Side-chain changes in a minibinder modelled against a DUF4258 protein

The target is a DUF4258 domain-containing protein from Methylobacterium, possibly a single domain of it. Its site is a face of β-strands and the adjoining loops, approached by a helical minibinder of 92 residues. All structures and binding outcomes here are computed predictions, and none comes from an assay.

Target sequence: MPRYIFDVHDDGPVEWGDDGVECADRDEIERRVHTLIVAAQQRQVARGSLEALTTIYVHHESNGIVLVASVRPGEDVQFGWTPGSGGE

Starting binder: SNEAIKFFKSLFGDEIMIELKNRRPDLFFEVMQLAEAMKNEEFYKEVFKLIVEFLKLQKYSAEEFKETYEEYSKKRGLKGKELFEEILKELQ

Changes always refer to the binder. Each design is compared with the parent sequence, meaning the best design up to that point.

The first design, A4E/E15Q, alters helix 1 at positions with no steady target contact. Computationally, it binds more favorably than the starting binder and becomes the parent sequence. The pose shifts: Q15 hydrogen-bonds to target Y57, E4 grazes target W81 and P83, and binder F7 and F8 settle against the strands. A neutral amide may suit this face better than a carboxylate, though neither change is tested alone.

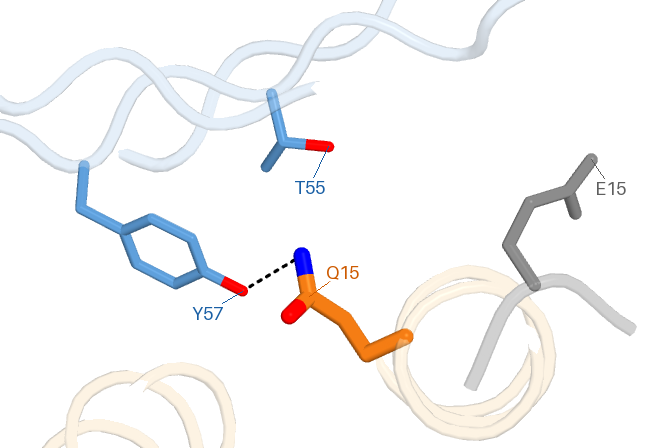
E15Q near target T55 and Y57, with the old binder overlaid on the new pose, the old side chain gray, the new one orange and target residues blue. In every panel, a dashed line is a polar contact in that particular model; some don't hold up in repeat predictions, and the text doesn't count them.

R24V/K75Q replaces a loop arginine that hydrogen-bonds to the backbone of target G12 and a helix 4 lysine that rests on target W16. The variant is likely to bind far less avidly than the parent sequence and is dropped. No reliable pose emerges, and either loss could be responsible.

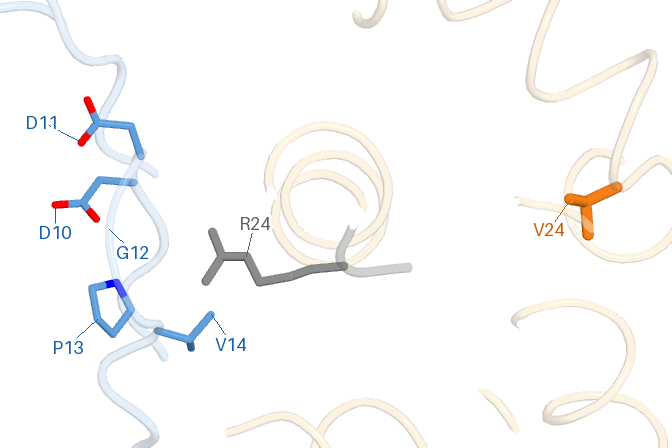
R24V overlaid on the parent pose, beside target residues D10 to V14.

The binder is next altered by D14Q in helix 1, where the aspartate lies against target L53 and forms a salt bridge with target R72. Its predicted grip is greatly loosened, and the change is discarded. The complex cannot be modelled with confidence. Since glutamine is uncharged, the salt bridge probably matters.

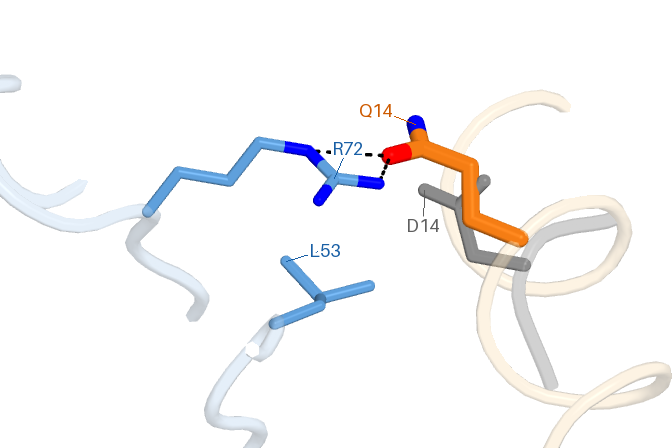
D14Q with target L53 and R72.

A37S/Y72L changes a helix 2 alanine that brushes target I65 and P83 and a helix 4 tyrosine that packs against target W16. In silico, the pair should lower affinity sharply, and it is not kept. The binder has no dependable placement. Loss of aromatic packing on the tryptophan is the likelier cause, as the alanine contributes little contact.

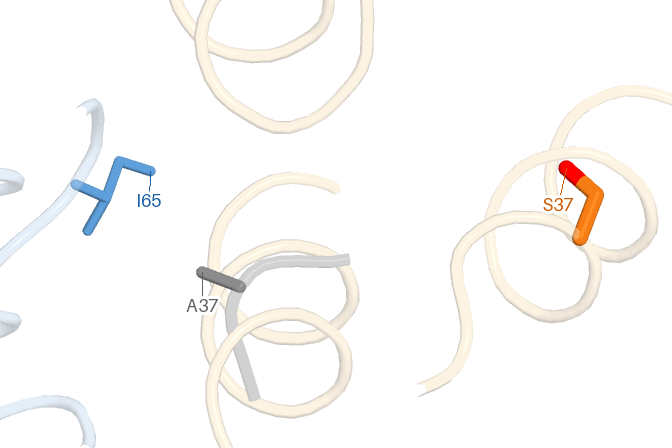
A37S overlaid on the parent pose, near target I65.

E4L/R24Y removes the light contact of E4 with target W81 and P83, along with the arginine that bonds to target G12. Computationally, this binder compares very unfavorably with the parent sequence, which stands. Its pose is uncertain. Both designs lacking R24 lose their pose, suggesting that the arginine matters at this stage, but each carries a second change.

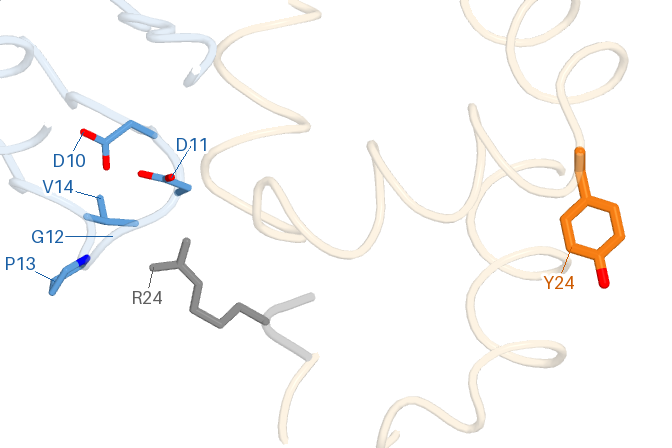
R24Y overlaid on the parent pose, beside target residues D10 to V14.

In Q15E/I18Q/R76Y, the outgoing Q15 bonds to target Y57 and I18 skims target D10, while R76 of helix 4 pairs with target D7 and bonds to the G17 backbone. The variant is likely to bind much more weakly and is set aside. No convincing complex forms. Removing a positive charge while adding a negative one may be costly against this acidic target.

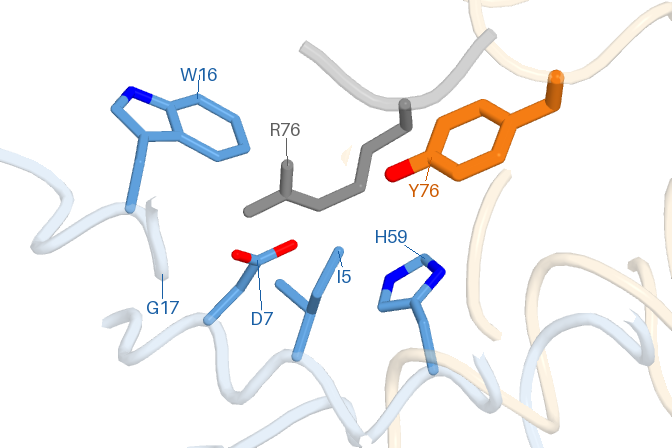
R76Y overlaid on the parent pose, with target I5, D7, W16, G17 and H59.

L11I/K75R/L78D alters a helix 1 leucine lying on target T55, V68 and S70, the lysine on target W16, and a loop leucine with no steady contact. The predicted grip tightens, and all three changes are carried forward. I11 touches only S70, and D78 makes no lasting contact. R75 stays on W16 and adds a salt bridge to target D18, a plausible but unisolated source of the gain.

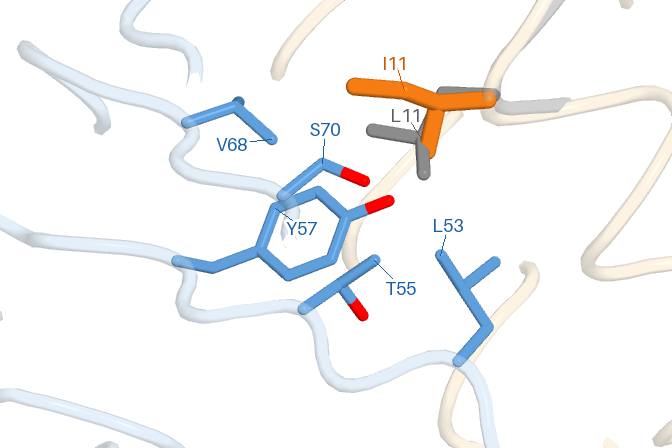
L11I with target L53, T55, Y57, V68 and S70.

V31N/A37S changes helix 2, where the valine just reaches target Y57 and the alanine just reaches target I65 and P83. In silico, it should raise affinity, and it becomes the parent sequence. N31 packs against Y57 and hydrogen-bonds to it, while S37 loses contact. The amide probably suits the tyrosine hydroxyl. The tolerance of serine here also points to Y72L as the earlier liability.

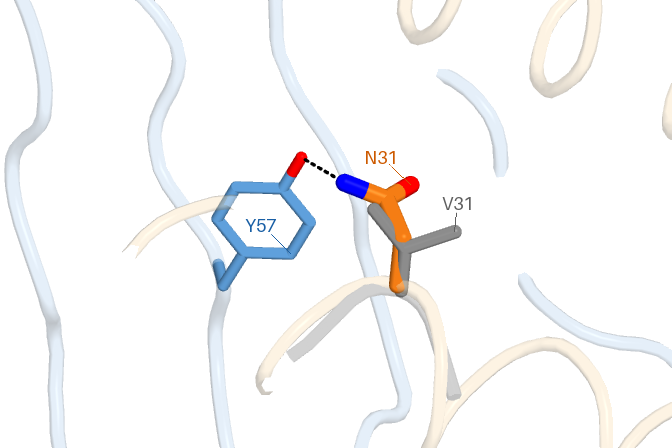
V31N with target Y57.

D26L replaces a helix 2 aspartate resting on target V14 and W16. Computationally, the binder compares favorably with the parent sequence, and the change is kept. Leucine touches the same residues. It likely helps by covering a hydrophobic patch without burying a charge.

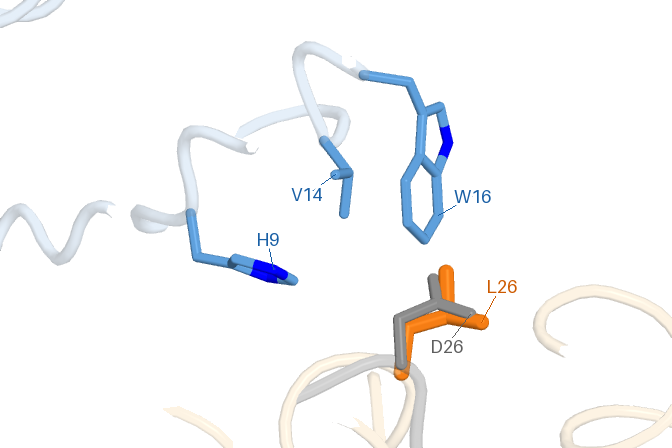
D26L with target H9, V14 and W16.

F7L/Q33N shrinks a helix 1 phenylalanine lying along target Q78, F79 and G80 and a helix 2 glutamine on target I65. The variant is likely to bind about as well as the parent sequence, which is retained. N33 still meets I65, but L7 only grazes its strand. Added packing of binder I11 on target V68 and binder L27 on target Y57 may compensate.

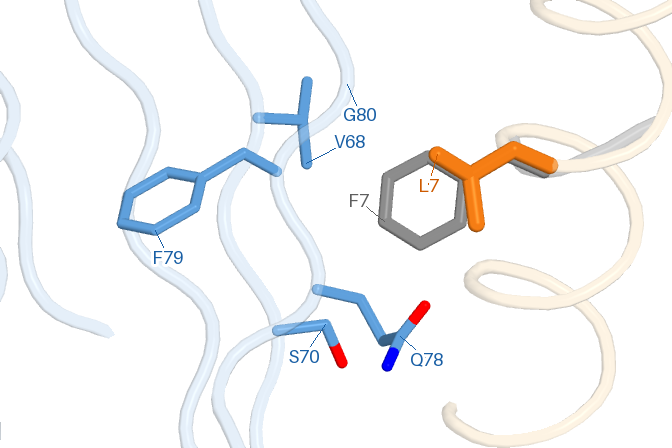
F7L with target V68, S70, Q78, F79 and G80.

The binder is then altered by N22K/L27A, at a loop asparagine in slight contact with target D11 and a helix 2 leucine on target H9. Its modelled grip is tightened, and both changes are adopted. K22 lies against D11 and hydrogen-bonds to the backbone of target D10 and G12. A27 still touches H9, although binder Q15 loses its bond to target Y57. A long, positive side chain plausibly suits the acidic loop.

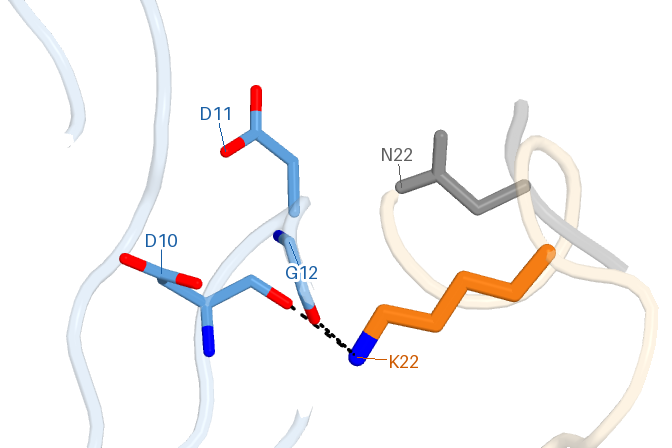
N22K with target D10, D11 and G12.

Q33N/M38V/L57K changes the glutamine on target I65, a helix 2 methionine on target T82 and P83, and a helix 3 leucine with no steady contact. In silico, affinity should stay about the same, so the parent sequence remains. N33 and V38 preserve the old contacts and K57 makes none, suggesting that smaller side chains suffice at this edge.

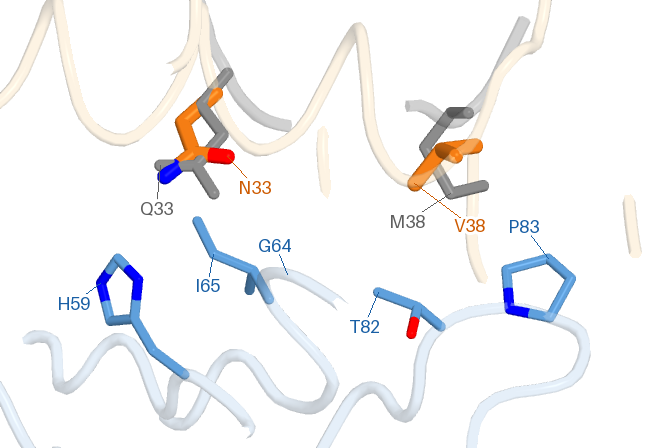
M38V and Q33N with target H59, G64, I65, T82 and P83.

M32I concerns a helix 2 methionine that does not steadily touch the target. Computationally, it binds comparably to the parent sequence and is not taken up. Isoleucine also stays clear of the target, which probably explains the indifference.

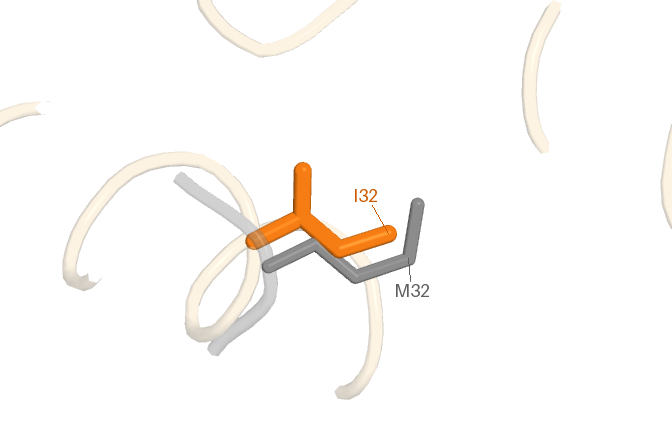
M32I, with no target residue close enough to draw.

I11L restores the original leucine in place of the isoleucine on target S70. The variant is likely to bind about as well as the parent sequence, so I11 stays. Leucine regains target T55 and V68, while binder M38 loses target T82. Either isomer seems adequate, hinting that L11I was not what drove the earlier gain.

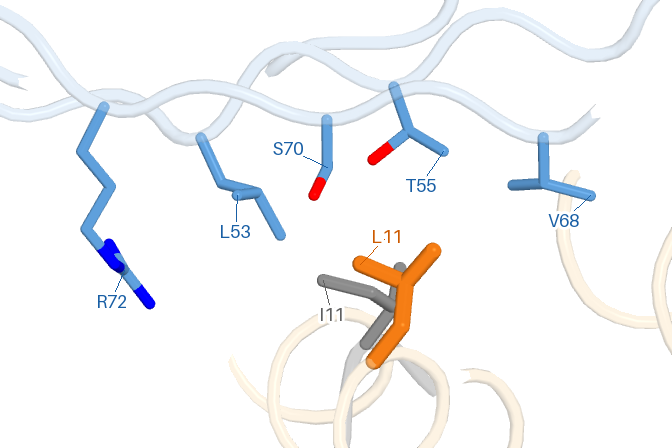
I11L with target L53, T55, V68, S70 and R72.

E4L/I18V/R76E replaces E4 on target P83, I18 on target D11, and R76, which pairs with target D7 and packs against H59. The predicted grip is severely loosened, and the design is dropped. No trustworthy pose is found. Glutamate would face D7 with a like charge, a reasonable explanation, although E4L and a change at I18 also appear in earlier designs that lose their pose.

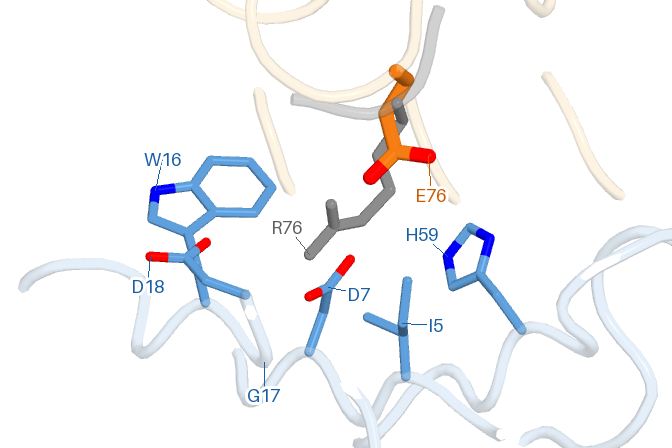
R76E overlaid on the parent pose, with target I5, D7, W16, G17, D18 and H59.

K22A/R75Q removes the lysine bound to the target D10–G12 loop and the arginine on target W16. In silico, it should lower affinity, and it is not kept. Neither new residue holds a steady contact. Binder R24 resumes its bond to target G12, and binder Q15 its bond to target Y57, which may soften the loss of these long, basic side chains.

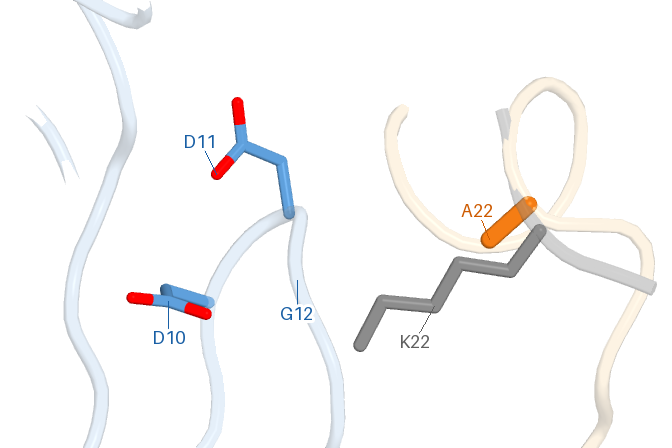
K22A with target D10, D11 and G12.

L26K/L34M changes the leucine on target V14 and W16 and another helix 2 leucine on target I65. Computationally, it binds far less favorably than the parent sequence and is discarded. M34 additionally reaches target V68, but K26 loses W16 and binder K22 loses its bond to target G12. As with aspartate, a charge at position 26 seems ill suited to this patch, though L34M may contribute.

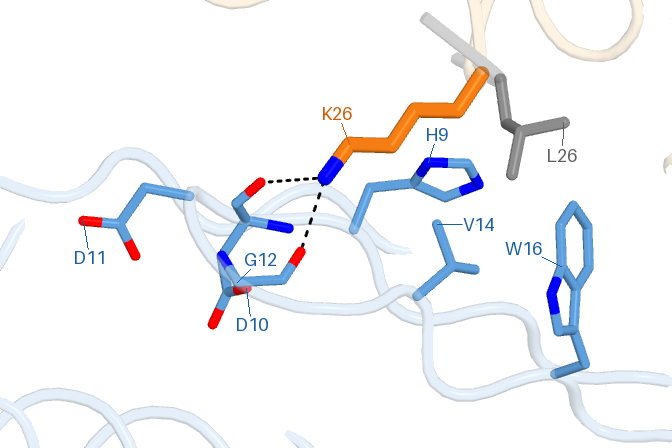
L26K with target H9, D10, D11, G12, V14 and W16.

The best design overall is the one completed by N22K/L27A, carrying A4E/L11I/E15Q/N22K/D26L/L27A/V31N/A37S/K75R/L78D. It has a confidently modelled interface and is predicted to bind far better than the starting binder.

Final binder: SNEEIKFFKSIFGDQIMIELKKRRPLAFFENMQLAESMKNEEFYKEVFKLIVEFLKLQKYSAEEFKETYEEYSKRRGDKGKELFEEILKELQ

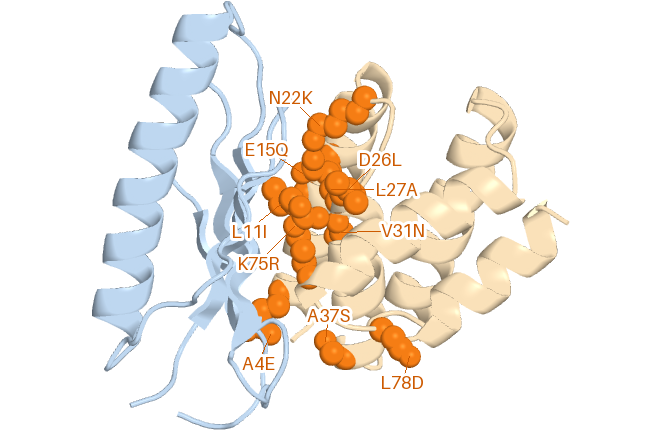
The final complex, with the target pale blue, the binder pale orange and side chains that differ from the start as orange spheres.

The predictions favor a binder that combines hydrophobic packing with complementary charges. On the target's strands, binder F7 and F8 cover V68 and G80, and position 11 takes leucine or isoleucine. Amides at binder positions 15 and 31 offer hydrogen bonds to target T55 and Y57, while binder E30 bonds to target H9 and H59. Around target W16, the models favor leucine at 26, tyrosine at 72 and a long, basic residue at 75. They also favor an acid at 14 opposite target R72, lysine at 22 against the D10–G12 loop, and arginine at 76 opposite target D7.

Binder positions 32, 33, 38 and 57 appear tolerant of the changes tried. The predictions argue against neutralizing D14 or placing a charge at 26. On evidence from combined changes only, they also argue against replacing R24, Y72 or R76, putting leucine at 4, or giving up the basic residues at 22 and 75.